# Tuning a minibinder against a HEPN domain protein

How does a small protein grip a surface where greasy side chains lie among arginines and carboxylates? It must cover the nonpolar patches without burying charges that have no partner. That is the problem posed by this largely helical site on a HEPN AbiU2-like domain-containing protein from Mesorhizobium.

Target sequence: MKYDFDYEFKPVGDILASQHRTCGVDAFVLVYLRAERQIRKLLTFLVYQSSAFIERDGPALRQTLHDAKNLSFPMFDKGIADLAGVGLQVMIGADYERLVTTLKRAKRYRDKLFHGQLPDQFVSTAEFTAVIDEIREWCRLLAEGAQREIGYDGVQPDSHRKGDRAHIAQRSSARLPNLAAYAAFLKAL

Starting minibinder, 86 residues: GDDDDGDFPIELFFPDKKSGKEASVKFTIPLDYENDEEAVKAFKKARKQILKKVKKQGFEIDKKDIDKFLAAALGEDPEFLTSHLN

Predicted structure:
Amino acid sequence: MKYDFDYEFKPVGDILASQHRTCGVDAFVLVYLRAERQIRKLLTFLVYQSSAFIERDGPALRQTLHDAKNLSFPMFDKGIADLAGVGLQVMIGADYERLVTTLKRAKRYRDKLFHGQLPDQFVSTAEFTAVIDEIREWCRLLAEGAQREIGYDGVQPDSHRKGDRAHIAQRSSARLPNLAAYAAFLKAL
Amino acid sequence: GDDDDGDFPIELFFPDKKSGKEASVKFTIPLDYENDEEAVKAFKKARKQILKKVKKQGFEIDKKDIDKFLAAALGEDPEFLTSHLN
Repeated sequence: MKYDFDYEFKPVGDILASQHRTCGVDAFVLVYLRAERQIRKLLTFLVYQSSAFIERDGPALRQTLHDAKNLSFPMFDKGIADLAGVGLQVMIGADYERLVTTLKRAKRYRDKLFHGQLPDQFVSTAEFTAVIDEIREWCRLLAEGAQREIGYDGVQPDSHRKGDRAHIAQRSSARLPNLAAYAAFLKAL
Repeated sequence: GDDDDGDFPIELFFPDKKSGKEASVKFTIPLDYENDEEAVKAFKKARKQILKKVKKQGFEIDKKDIDKFLAAALGEDPEFLTSHLN
């Protein structure tokens, strides 16, 4: 089973269907988290294509990414493009600029919500539903485009697996000959 | 930074039976886990954070809602995760 996108998003839909007063903001936070996790999994998959890394390196690779603080969406895009030879605009396609704008707005909403900086009344469930739908569309298009371009959708479990794309393995191996090079790569983004 | 553990800060709003309104709970979860064993560990760690804060604040939150919301945050089946609670 290469991909089960609808199953992955079922829990978000279940929270929306619960119709509790904050179901919109809760579902929004959860879908935003999935978008962030997906892009981190894509980078992790690309890093793991380096011949320097094998299964026992998994914990060290996770710790290296975990320690890289304040990585933003543009930094992940830059890293993915460097290792894959194509960036997120190629993977997403024609809707990239619109959906990137939505993701930037979503990040601003999440940051303001967490710091109590939104207006006293919550944004309506209808407004959150619209943003949730666009983030879900982003995740779907990214999964399809990444599967096409790099052989992994960023959704299926275990981004620590070897792909079959020789040019990606060559690029990753050249750039990431060891853990120290990976840490430096992340710092330079 | 003081958040050098790299866990992702998250806020969720749970129905609170005591007040009849939502209860805000802030906690952390990891973003970088790859298998079921790590997901179960993350679930137990986050669940403990939430339950401790619920008790401290005097909220009355259904544990099924906690488990459902955590499963959604972790991208896992709540029944799978809760089967590991003993």

Every structure and outcome here is computed by a predictive model, and none is measured in an assay. Each design is made from, and compared with, the best so far, called the incumbent.

## D4W+G6Q

Relative to the start, is D4W+G6Q predicted to bind more tightly or more loosely? More loosely. In a binder loop, D4 forms a salt bridge with target K69. W4 instead lies against target E36, I39, F73 and F76, while Q6 hydrogen-bonds to target R40. Binder D32 also loses its bridge to that arginine, so the new contacts may not repay the lost charge pairs.

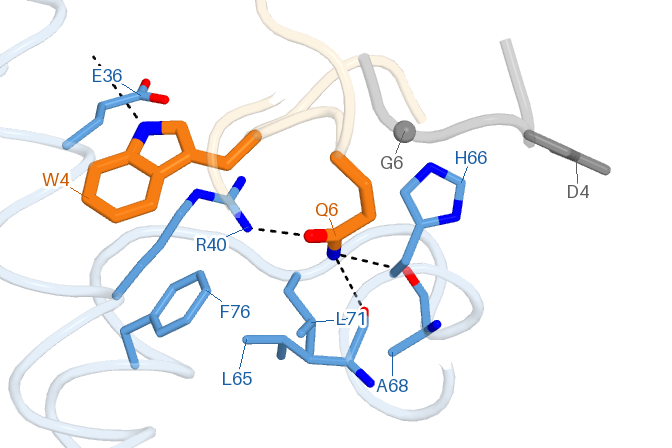
D4W+G6Q, with the old binder laid onto the new pose, shows old side chains in gray, new ones in orange and target residues, including E36, R40 and F76, in blue. The close-ups each come from a single predicted structure, whose polar contacts are dashed; the discussion ignores those that don't recur across predictions.

## F13V

Would F13V be preferred over the incumbent? No, the incumbent is predicted to bind better. On the binder's first strand, valine keeps the backbone hydrogen bonds to target T22 and D26 but no longer reaches target L113. Binder L12 loses its packing too, suggesting that the ring helps seat this strand.

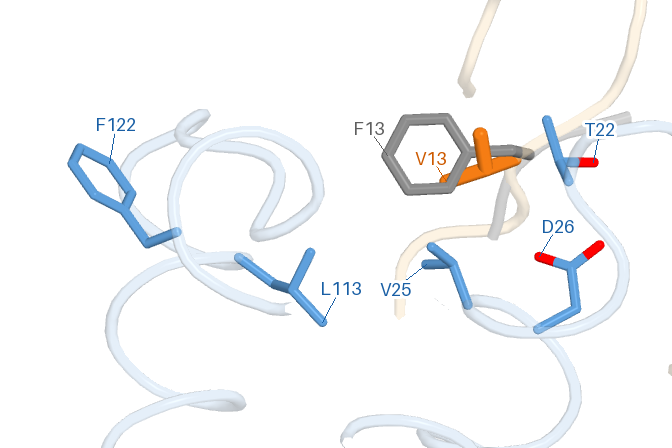
F13V beside target T22, V25, D26 and L113.

## E38S

Is E38S expected to enhance or reduce affinity? It is expected to reduce it greatly. E38, in the binder's first helix, pairs with target R62, and the serine variant cannot be placed reliably. Lost charge may contribute, as may serine's weaker preference for helices.

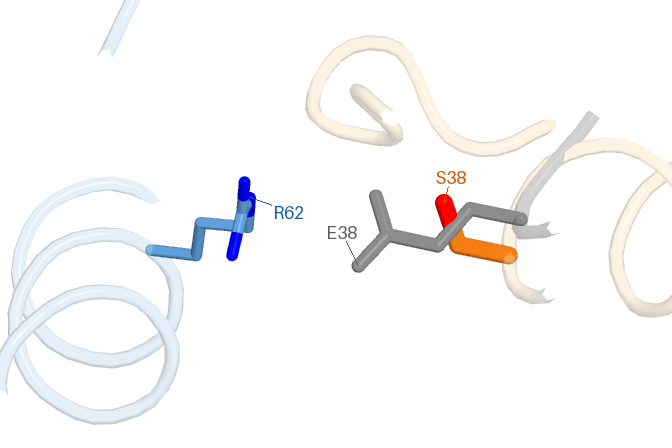
E38S with target R62.

## E38F+G75N

Is E38F+G75N modelled as a tighter or a looser binder? Looser. F38 gives up the bridge to target R62 and finds no steady partner, while N75, in a binder loop, hydrogen-bonds to target Y3, E8 and R34. Losing the glutamate may again be costly, but the two mutations cannot be separated.

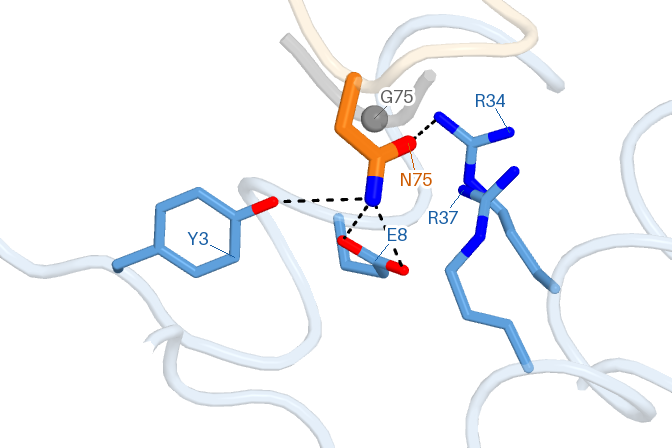
G75N near target Y3, E8, R34 and R37.

## A73S

Would the model prefer A73S for engaging the target? No, predicted binding is far weaker. A73, in the binder's second helix, hydrogen-bonds through its backbone to target R37. Serine could make the same bond, yet no dependable pose emerges. Perhaps its hydroxyl is unwelcome near the target's leucines.

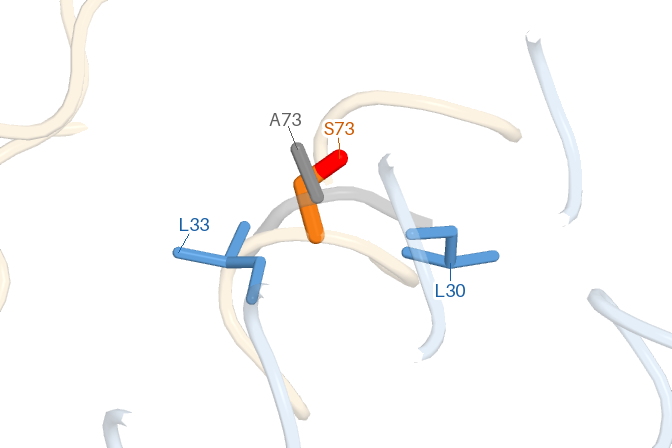
A73S with target L30 and L33.

## E34F

Should E34F raise or lower predicted affinity? It lowers it. Binder loop residue E34 sits near a like charge, target D158, but hydrogen-bonds to target S159. Phenylalanine instead rests against target K41, T44, R62 and H160, and the binder shifts. Relieving the repulsion apparently does not offset the lost hydrogen bonds and altered seating.

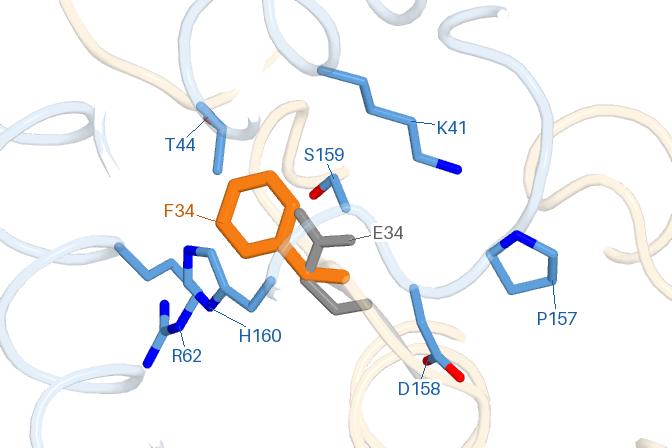
E34F among target K41, R62, D158, S159 and H160.

## A73K

Is A73K computed to be tighter or looser than the incumbent? Much looser. The modelled complex becomes uncertain, leaving the backbone bond to target R37 in doubt. Lysine and serine are both larger and more polar than alanine, which suggests a cramped, nonpolar spot.

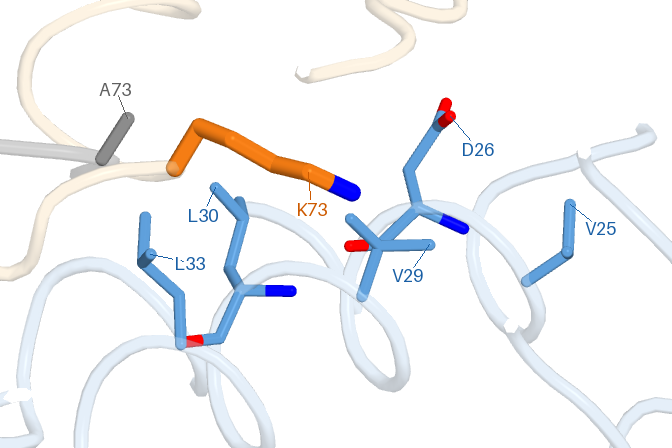
A73K laid onto the earlier design's pose, near target V29, L30 and L33.

## E34K+A72K

Would E34K+A72K be favored over the incumbent? No, it is predicted to bind far worse. A72, in the binder's second helix, normally nestles against target P11 and L30, and the double mutant has no trustworthy placement. Lysine could crowd that patch, or the charge reversal at binder position 34 could repel nearby basic residues.

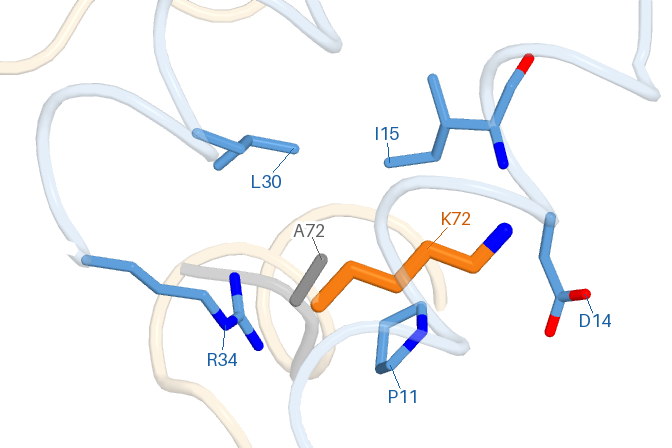
A72K laid onto the earlier design's pose, near target P11, L30 and R34.

## E11Q+P15V

Is E11Q+P15V expected to strengthen or weaken binding? It is expected to strengthen it, and becomes the incumbent. On the binder's first strand, E11 leans on target F114, whereas Q11 hydrogen-bonds to the backbone of target L113. P15 lies against target H20, while V15 only grazes target R21. Glutamine's amide can donate a hydrogen bond where a carboxylate cannot, a plausible benefit, though neither mutation is tested alone.

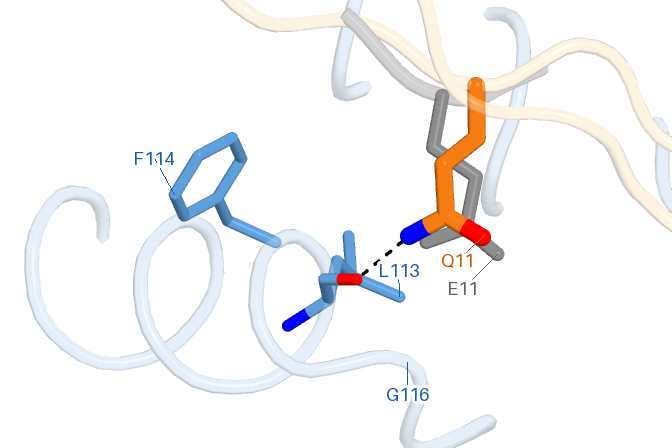
E11Q beside target L113, F114 and G116.

## D65Y

Does adding D65Y give a tighter or a looser predicted binder? Tighter, so it is carried forward. D65, in the binder's second helix, has no lasting target contact. Tyrosine reaches target I15, H20 and D26, hydrogen-bonding to the last, so a ring tipped with a hydroxyl seems to suit this mixed patch. The pose shifts and binder E38 loses its bridge to target R62, suggesting that this pair is dispensable in the new arrangement.

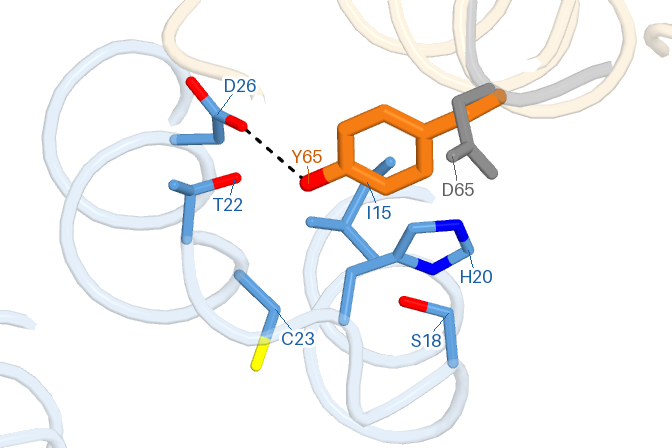
D65Y, with the old binder laid onto the new pose, near target I15, H20 and D26.

## F8Y+D32E

Would F8Y+D32E be preferred for engaging the target? Yes, it is predicted to bind better, and both mutations join the incumbent. On the binder's first strand, Y8 keeps the ring's contacts with target L33 and E36 and adds hydrogen bonds to target E36 and R110. In the binder loop, D32 sits near target D158, whereas the longer E32 forms a salt bridge with target R62 and a hydrogen bond with target S159. Either extension could explain the gain.

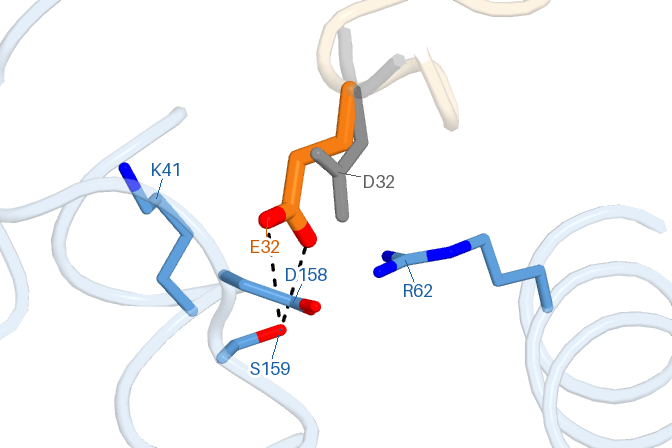
D32E among target K41, R62, D158 and S159.

## E32W

Is E32W expected to enhance or reduce affinity? Neither, so E32 stays. Tryptophan surrenders the salt bridge and hydrogen bond but spreads across target R37, R40, K41 and R62. Packing against these long basic side chains may roughly replace the polar contacts.

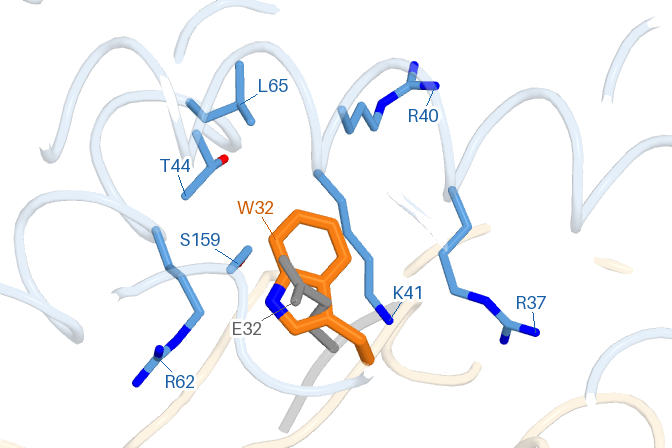
E32W among target R37, R40, K41 and R62.

## L31V

Is L31V a tighter or a looser binder in the model? Neither; predicted affinity is about level, and L31 stays. This binder loop position trades contact with target L33 for target R40 while still touching target R37. Either aliphatic side chain appears adequate.

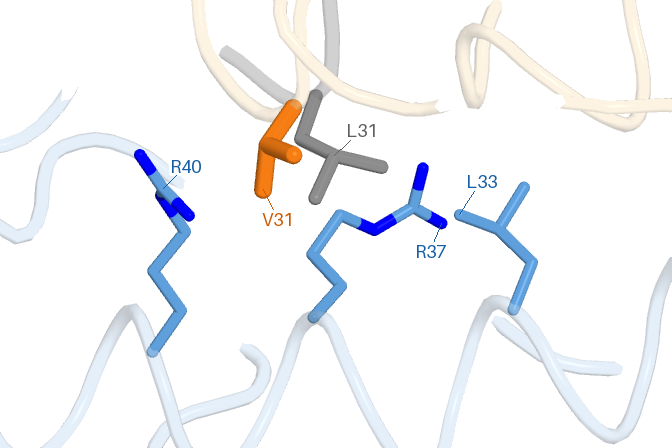
L31V beside target L33, R37 and R40.

## K21E

Would K21E be chosen over the incumbent? No; neither is predicted to bind better. On the binder's second strand, both side chains merely brush target R21. Reversing a charge near an arginine looks attractive, but the contact is probably too slight to matter.

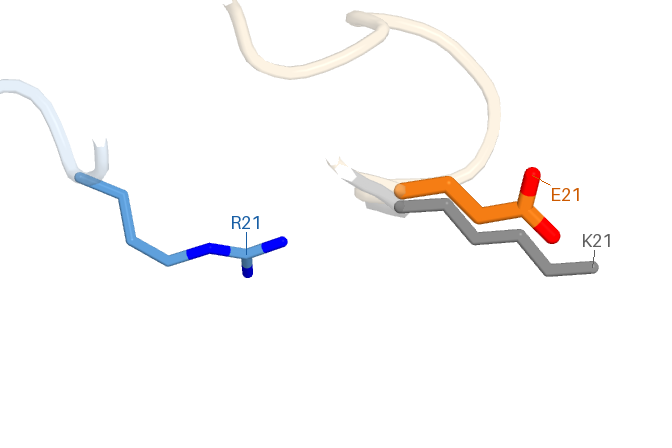
K21E with target R21.

## F13I

Is F13I expected to help or hurt affinity? It is expected to hurt. Isoleucine touches target L118 but loses the packing against target T22, V25 and L113, along with the backbone bonds to target T22 and D26. As with valine, a smaller, beta-branched side chain seems a poor substitute for the flat ring.

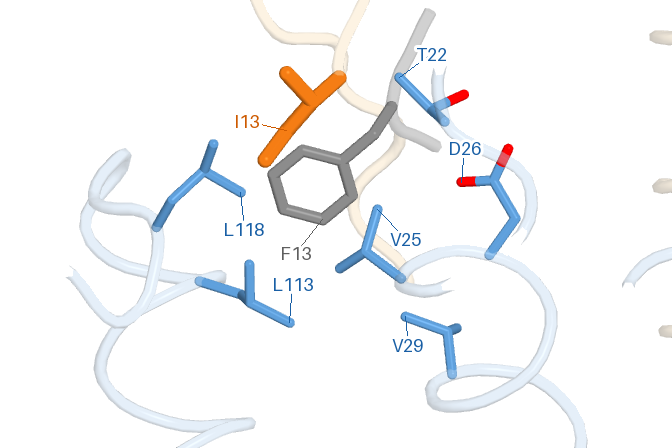
F13I near target T22, V25, L113 and L118.

## P9E

Does P9E tighten or loosen modelled binding? Neither appreciably, so the incumbent stands. On the binder's first strand, glutamate preserves proline's backbone hydrogen bond to target R110 and its packing against target F114, which may explain the tie.

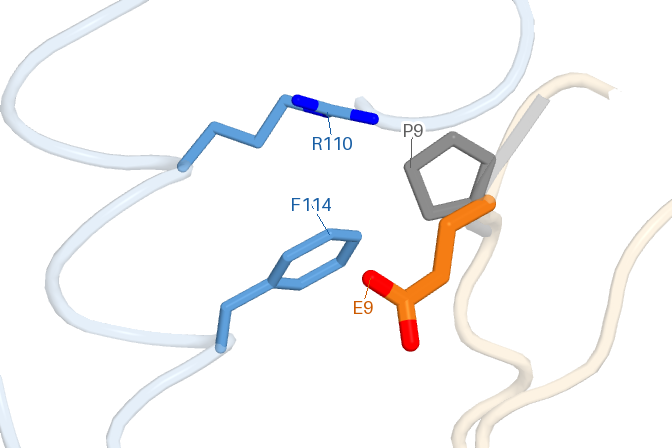
P9E beside target R110 and F114.

## P9F+L74Y

Would P9F+L74Y be preferred over the incumbent? No, its predicted binding is far weaker. Binder F9 loses the bond to target R110 and only skims target F114. In the binder's second helix, Y74 makes as little contact with target R37 as leucine does. Binder E22 also loses its bridge to target R21. A disturbed strand is a plausible cause, but L74Y may share the blame.

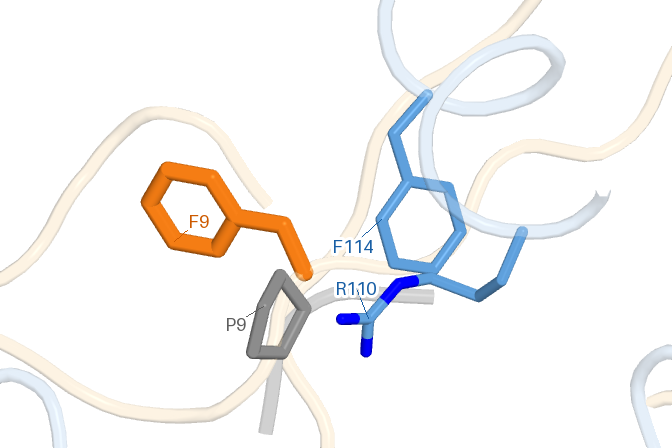
P9F beside target R110 and F114.

## What this target wants from a binder

The best design overall carries F8Y+E11Q+P15V+D32E+D65Y. It is predicted to bind far better than the start, with a confidently modelled interface.

Final sequence: GDDDDGDYPIQLFFVDKKSGKEASVKFTIPLEYENDEEAVKAFKKARKQILKKVKKQGFEIDKKYIDKFLAAALGEDPEFLTSHLN

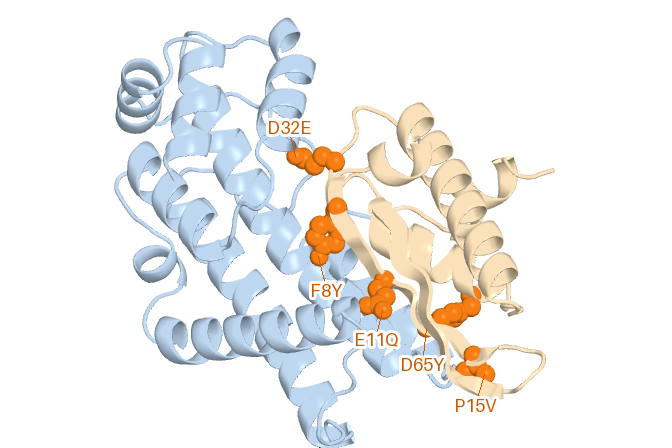
The whole final complex shows the target in pale blue, the binder in pale orange and the side chains that differ from the start as orange spheres.

The predictions favor a first strand that combines packing with hydrogen bonds: Y8 against target L33, E36 and R110, Q11 at the backbone of target L113 and F114, and aromatic F13 over target T22, V25 and L113. In the binder's second helix, they favor tyrosine at 65, meeting target H20 and D26, and alanine at 73. Binder F69 and A72 add nonpolar contact with target L30.

The binder's loop is more forgiving in places, accepting leucine or valine at 31 and glutamate or tryptophan at 32. Glutamate remains preferred at binder position 34, where it ends up paired with target R62, and at 38 in the first helix.

The predictions argue against beta-branched residues at binder position 13 and larger or more polar ones at 73. They also disfavor D4W+G6Q, E38F+G75N, E34K+A72K and P9F+L74Y, without isolating a culprit. New contacts deserve caution when they cost established hydrogen bonds or salt bridges.